# Shaping a minibinder against FabZ

Our target is FabZ, the 3-hydroxyacyl-[acyl-carrier-protein] dehydratase, from Gammaproteobacteria: MTSDTEDGSRTIALDGIQRRLPHRYPFLLVDRVLDYAPGEWLLARKNVTANEPYFAGHFPQKPIMPGVLLIEAMAQACGLLAFVTREHEPGAELPDGAPLFYLVGVDGAKFKRPVVPGDTVEFRASLQRVVRGIWLFQADARVEGAMAAAADIRCTMRAV

Our starting binder has 63 residues and four helices: GFGLLGILADVVKEYPDPEERKEAVKKFLRKMIGDEEAVAYLFSEEELNYFISFLEKAIKARQ

Backbone model:
């Protein structure tokens, strides 16, 4: 899907996200890509609603998005950045079959504020380097500009 | 599987006993995250119990 925004932003709607990531309900945690620069960064969004499946038990009196899911969402944004980066390489060919995005590790994870129903979370992924097939990212999650979480994320992409 | 949640869903399926399941999830997250302070935060008893419950529901929803 080509961008059609007024400011030249590169948006990706849910169908485009689903063509790149294998995650589906309830594991798909990114609603839209707002903009990206291949090889550099990607900005994504999730609207956190009262109807999220994880609020039934976390916690009935005080719904809070679990920190592990914030890490997963940031990793999904990193994966999207990796896919669009690969797609913009000259002569790019993906391996036969759908490539798999593997989370290799998370470092320096920080949680600064809770994410609650009504929040719109913006996930920013920044590509730091690619070393021997390992993609190194910095990522954060923000609500109204305030940091809710941040981590360094290591991923790989491999054919099945 | 895929990503953190897919792999952990596989762990939940592999360990049907609740205590073994809880320990397997903790072990895998410690291995994957590698930051003891973040792991300690993420694995408060309350967070871990809820996270496992979420995975169980997610597995059922995809059947």
């Amino acid at each position: 899907m080509t961008s059609d925004t007024e400011d030249g932003s590169r948006t990706i709607a849910l169908d485009g996200i689903q063509r790149r990531l294998p995650h589906r309900y309830p594991f798909l945690l990114v609603d839209r890509v707002l903009d990206y620069a291949p090889g550099e960064w990607l900005l994504a969004r999730k609207n956190v609603t009262a109807n999220e499946p994880y609020f039934a038990g976390h916690f009935p009196q005080k719904p809070i998005m679990p920190g592990v899911l914030l890490i997963e969402a940031m990793a999904q944004a990193c994966g999207l950045l990796a896919f669009v980066t690969r797609e913009h390489e000259p002569g790019a060919e993906l391996p036969d079959g759908a490539p798999l995005f593997y989370l290799v590790g998370v470092d320096g994870a920080k949680f600064k504020r809770p994410v609650v129903p009504g929040d719109t979370v913006e996930f920013r992924a920044s590509l730091q380097r690619v070393v021997r097939g390992i993609w190194l990212f910095q990522a954060d999650a923000r609500v109204e500009g305030a940091m809710a979480a941040a981590a360094d994320i290591r991923c790989t992409m491999r054919a099945v | 599987g895929f990503g953190l949640l897919g792999i952990l869903a596989d762990v939940v399926k592999e360990y049907p006993d609740p205590e073994e399941r809880k320990e397997a999830v903790k072990k895998f997250l410690r291995k994957m995250i590698g930051d003891e302070e973040a792991v300690a935060y993420l694995f408060s008893e309350e967070e871990l119990n809820y996270f496992i419950s979420f995975l169980e529901k997610a597995i059922k929803a995809r059947q």

Let's get our bearings on the target. The site includes a loop carrying Y25, P26 and F27, another carrying H58 and F59, a largely hydrophobic helix from G67 to E72, and a strand leading from L100 toward a loop with F111.

Every structure and outcome here is computed rather than measured, so experiments might tell another story. A script makes each candidate from the best design so far, which we'll call the incumbent. We begin with a binder that has no reliable placement on FabZ.

## F54Y

We first try F54Y, in binder helix 4, and the change is computed to be neutral. Tyrosine adds a hydroxyl to the ring, but neither version settles into a dependable pose, so we have no contacts to compare. We keep the starting design.

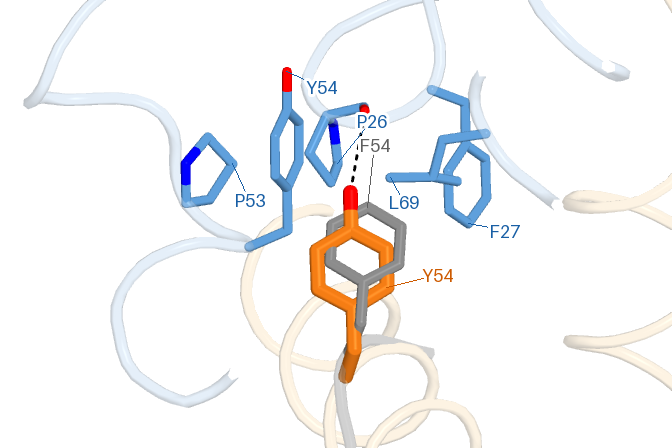
F54Y is shown with the old side chain gray, the new one orange, and target P26, F27, P53, Y54 and L69 blue. In every panel, a dashed line is a polar contact in that particular model; the text goes by what most predictions agree on, which may be fewer bonds.

## L5H/M32W/Y50V

The candidate L5H/M32W/Y50V underperforms in silico. It puts a more polar residue in helix 1, a bulkier one in helix 2 and a smaller, branched one in helix 4. With the placement still uncertain, we can't say which change is responsible, and we drop all three.

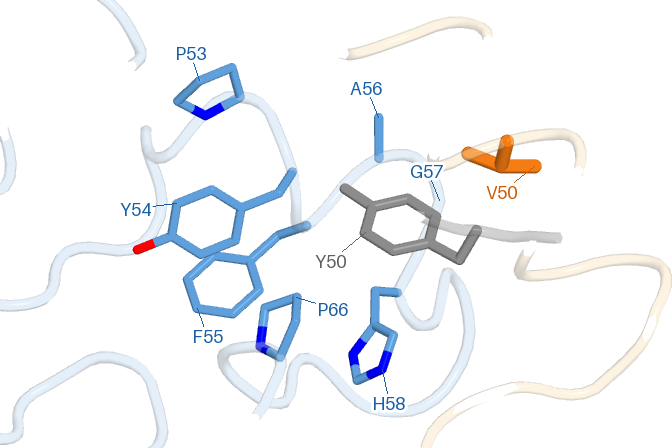
Y50V appears with target P53 through H58 and P66.

## L42M

Next, L42M in helix 3 is predicted to make little difference. A branched hydrophobic side chain becomes a flexible one, and the binder's position remains unresolved. Leucine stays.

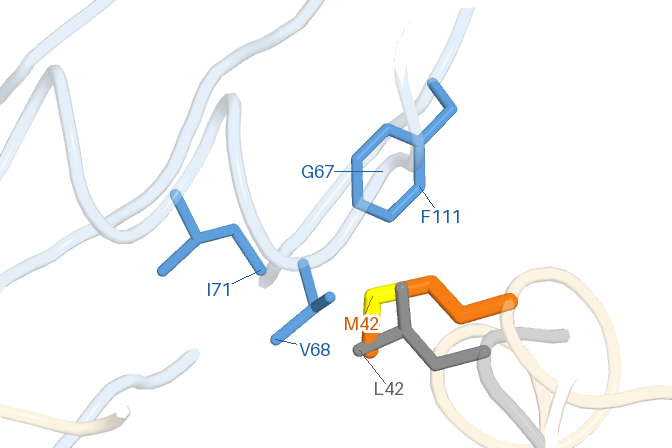
L42M is drawn with target G67, V68, I71 and F111.

## E46T

What about E46T? This candidate ties with the incumbent in silico. Shortening the side chain and removing a negative charge from helix 4 yields no trustworthy pose, so we leave the glutamate.

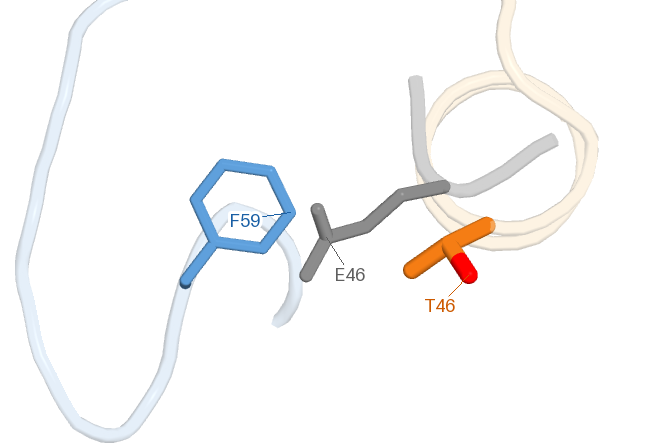
Here we see E46T and target F59.

## Y50A

Now take Y50A, which is predicted to bind far better. The binder acquires a well-defined pose, with A50 of helix 4 resting against target H58. My reading is that this helix has to lie close to the target, leaving room for a methyl group but not a tyrosine ring. Alanine is also a good helix former. This candidate becomes the incumbent.

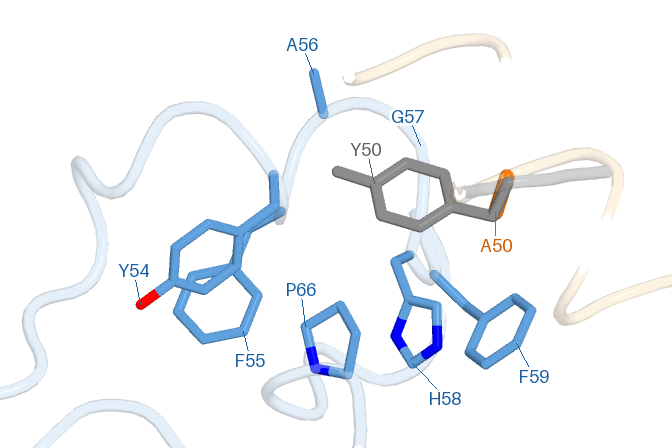
Y50A is shown with target Y54 through F59 and P66.

## I7Q

In helix 1, I7Q leaves predicted binding about where it was. Isoleucine has no consistent partner on the target, and glutamine only grazes target Y102 and L103. Binder L4 also picks up target I71, to no evident benefit. The incumbent stands.

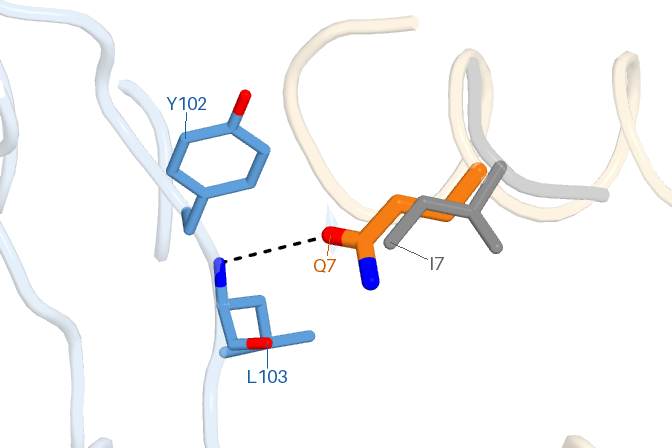
I7Q appears beside target Y102 and L103.

## F2Y

The change F2Y is computed to be neutral. From its loop, the binder's phenylalanine already touches target P22 and L100. Tyrosine keeps those, adds target H23, F101 and Y102, and hydrogen-bonds to the F101 backbone. Notice that more contacts need not mean a better design; perhaps the new bond only repays the cost of taking a hydroxyl out of water. We keep phenylalanine.

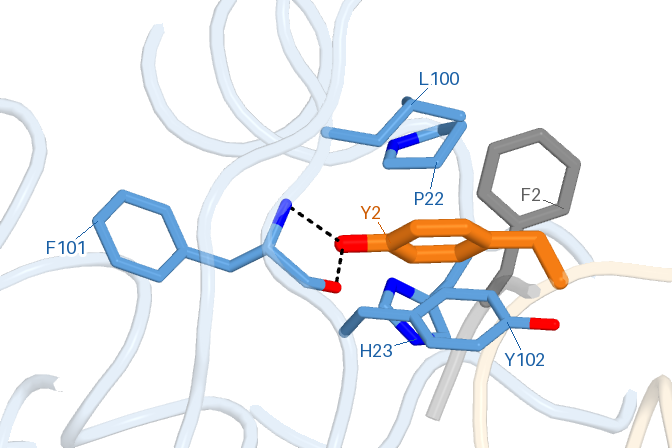
F2Y is drawn with target P22, H23 and L100 through Y102.

## L55K

With L55K, the candidate underperforms by a wide margin in silico. The leucine in helix 4 lies against target F27, and with lysine the binder can no longer be placed reliably. The likely problem is a charged group where the target offers a nonpolar ring. Leucine remains.

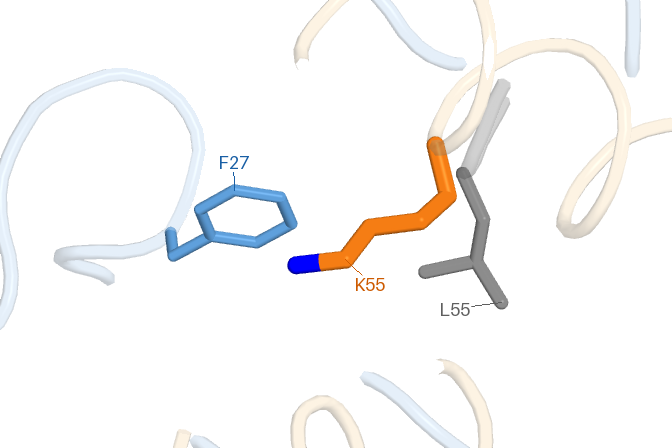
Here are L55K and target F27.

## D35Q/L42Y/A50V

Together, D35Q/L42Y/A50V are computed to be strongly unfavorable. In the incumbent, binder D35 meets target G108, binder L42 nestles among target G67, V68 and F111, and binder A50 touches target H58. The candidate loses its defined pose. All three side chains grow, so crowding is plausible, and it would fit our reading of position 50. Still, we can't blame any one change, and none is kept.

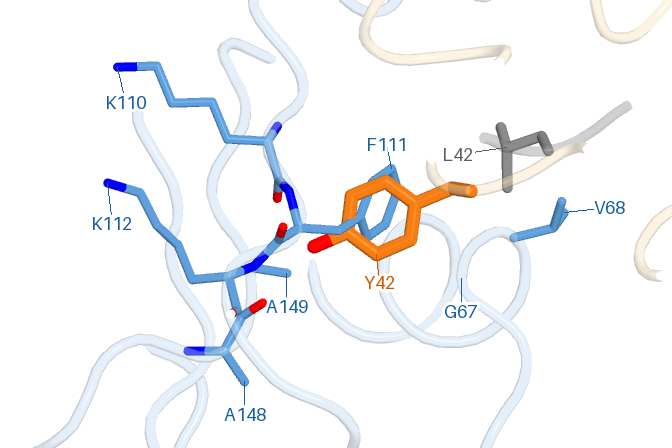
L42Y, with the variant laid onto the incumbent's pose, is shown among target residues including G67, V68 and F111.

## L5F/A38G/R62V

The candidate L5F/A38G/R62V is predicted to bind far worse. Beforehand, binder L5 sits among target F27, L69 and E72, binder A38 touches target A109, and binder R62 lies along target P26 and F27. Afterward, no convincing pose remains. Phenylalanine may be too bulky, while glycine and valine may weaken their helices, but we can't separate these effects. We stay with the incumbent.

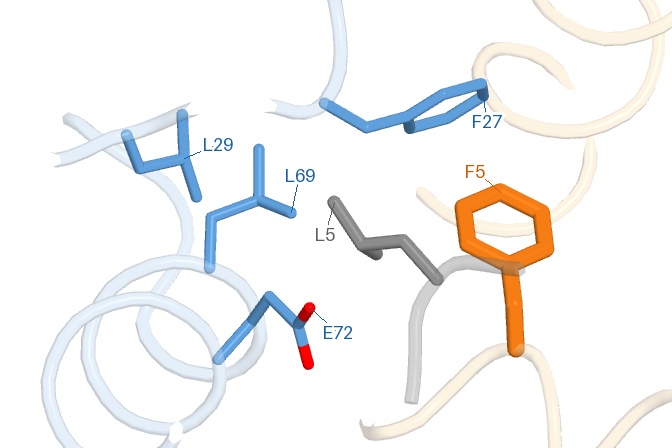
L5F appears with target F27, L29, L69 and E72.

## E47D

Shortening an acid, E47D performs much like the incumbent in silico. The glutamate in helix 4 hydrogen-bonds to target H58 and leans against both H58 and F59. Aspartate gives up the packing but keeps the bond, which suggests that the polar interaction matters more. We continue with glutamate.

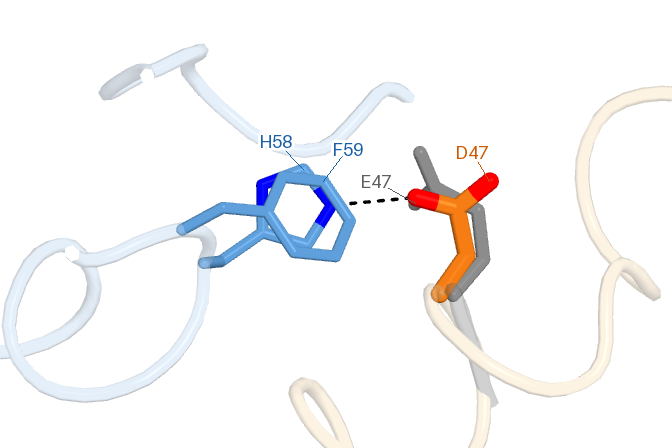
E47D is drawn with target H58 and F59.

## F51L

One helical turn along, F51L is computed to be favorable. Both side chains touch target V68, so the contacts alone don't explain the gain. Leucine may fit against that valine more comfortably than a rigid ring does, or it may simply suit the helix better. The new incumbent carries Y50A/F51L.

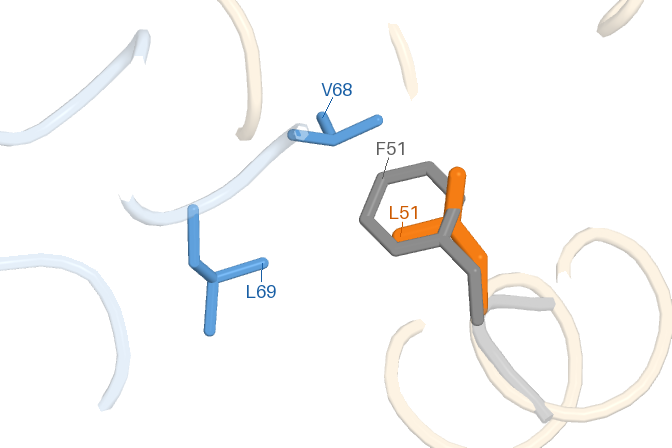
Here we see F51L with target V68 and L69.

## E47L

Back at position 47, E47L is predicted to bind much worse. The incumbent's glutamate touches target H58 and hydrogen-bonds to it. Leucine contacts target H58 and F59, and binder M32 even gains target G105, but the hydrogen bond is gone. Since aspartate keeps that bond and is tolerated, we can infer that this histidine needs a polar, perhaps acidic, partner. Glutamate stays.

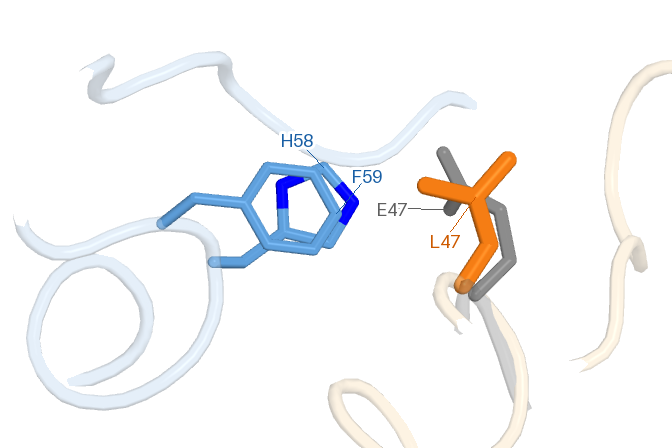
E47L appears beside target H58 and F59.

## I7Q with F51L in place

We try I7Q on the current incumbent, and the computed result is again a tie. Glutamine brushes target Y102 and L103, where isoleucine makes no lasting contact. So light a touch apparently adds little, and we set the candidate aside.

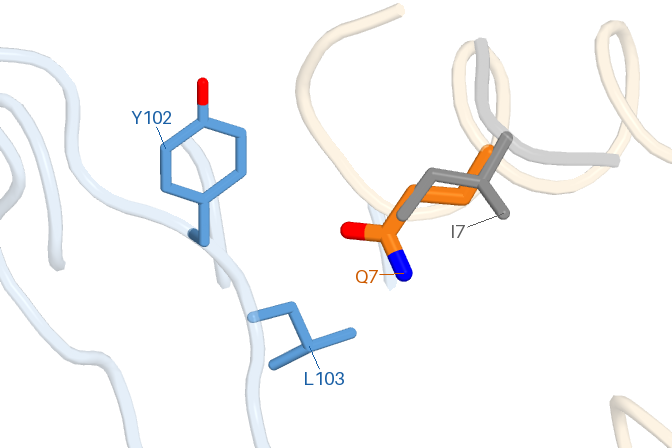
I7Q is shown with target Y102 and L103.

## I7Q/F43T/A61I

The combination I7Q/F43T/A61I greatly outperforms the incumbent in silico. None of the three original residues holds a consistent contact with FabZ. Now binder Q7 rests on target Y102, binder I61 reaches target Y25 and P26, and binder T43 still has no regular partner. Elsewhere, binder M32 gains target G105.

It is tempting to credit isoleucine, which brings a larger hydrophobic surface to two rings, especially as I7Q alone is neutral. But neither A61I nor F43T is tested separately, and the changes may cooperate. All three pass into the new incumbent.

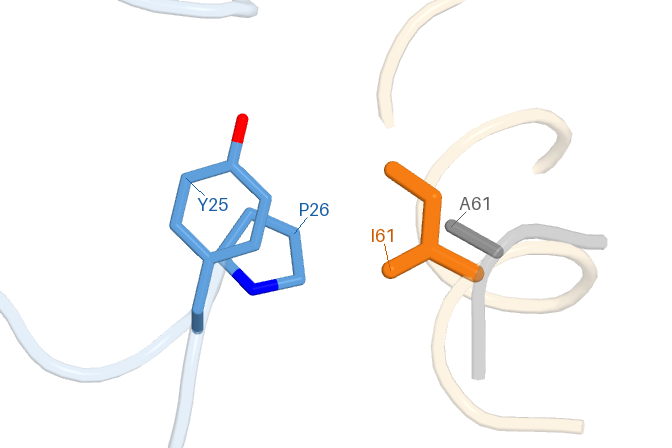
A61I is drawn with target Y25 and P26.

## L5M

For L5M, predicted binding is essentially unchanged. Methionine in helix 1 meets the same target residues as leucine: F27, L69 and E72. This spot seems to accept a flexible hydrophobic side chain of similar size, without rewarding it. We retain leucine.

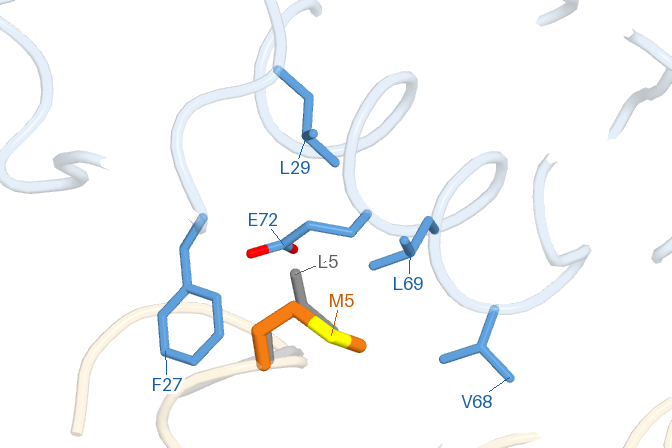
L5M appears among target F27, L29, V68, L69 and E72.

## G34E/E37D/R62M

The candidate G34E/E37D/R62M comes out level in silico. Binder position 34 keeps its backbone hydrogen bond to target V106. Its new glutamate forms a salt bridge with target R154 but also presses against the like-charged target D107, so attraction and repulsion may cancel. Neither acid at binder position 37 engages the target consistently, and binder M62 adds target F27 to the existing P26 contact. The incumbent holds.

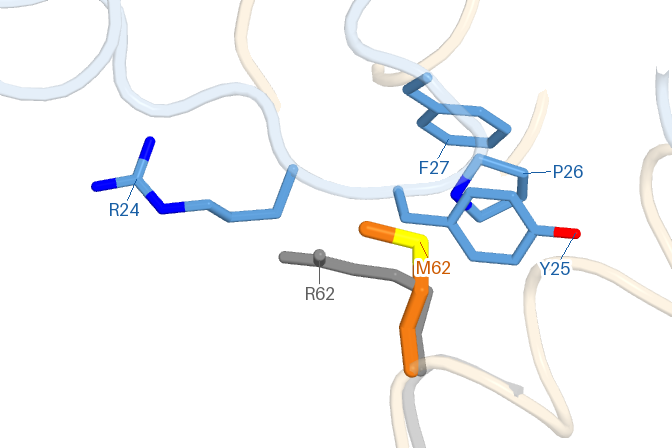
R62M is shown with target R24, Y25, P26 and F27.

## R62M

On its own, R62M is computed to be neutral. Arginine touches target P26, while methionine covers P26 and F27. Presumably either side chain's nonpolar stretch can serve, and the charge is dispensable. This also argues against a large methionine benefit being masked in the previous candidate. Arginine stays.

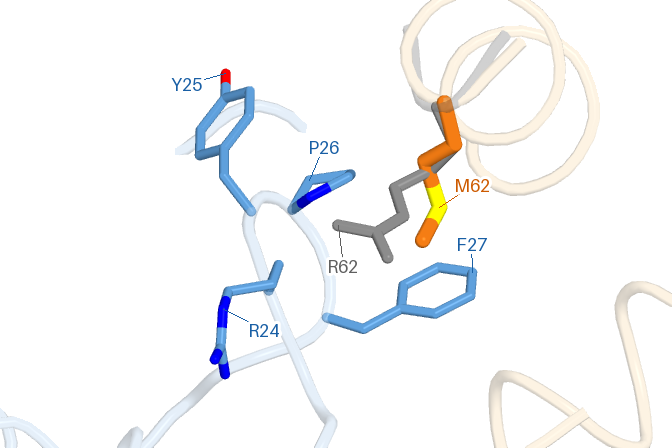
The single change R62M appears with target R24 through F27.

## Y50A/F51L/I7Q/F43T/A61I

Our best design overall carries these five changes and is predicted to bind far better than the start, with a confidently modelled interface.

Its sequence is: GFGLLGQLADVVKEYPDPEERKEAVKKFLRKMIGDEEAVAYLTSEEELNALISFLEKAIKIRQ

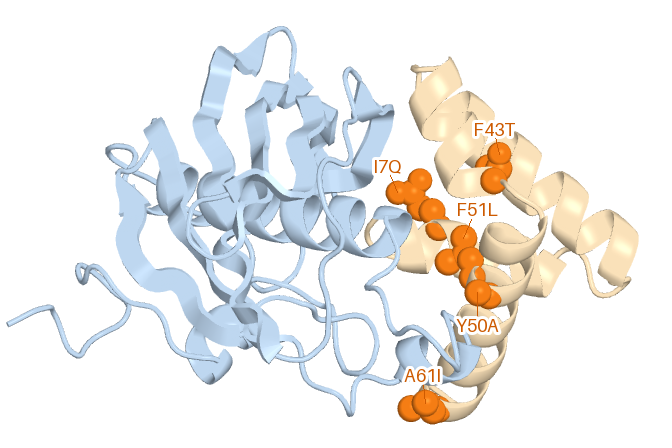
The whole final complex shows the target in pale blue, the binder in pale orange, and side chains that differ from the start as orange spheres.

So what does FabZ want from a binder? The predictions favor a broad hydrophobic face. Binder L4, L29, L42 and L51 gather around target V68, while binder L5, A9, F54, L55 and A58 surround target F27. Leucine is preferred to phenylalanine at binder position 51. Binder I61 extends this face to target Y25 and P26, although its support comes from a combined change.

Near target H58, they favor a small residue at binder position 50 and a hydrogen-bonding acid, glutamate or aspartate, at 47. The modelled complex also engages the target's backbone: the main chain of binder M32 and G34 pairs with target V106, and binder D35 hydrogen-bonds to target G108 and A109.

They disfavor tyrosine at binder position 50, lysine at 55 and leucine at 47. Larger side chains at 5 and 42, and valine at 50, deserve caution, though those appear only in combinations. Extra contacts at positions 2 and 62 bring no clear computed gain, so attend first to size and polarity where the binder meets target F27, H58 and V68.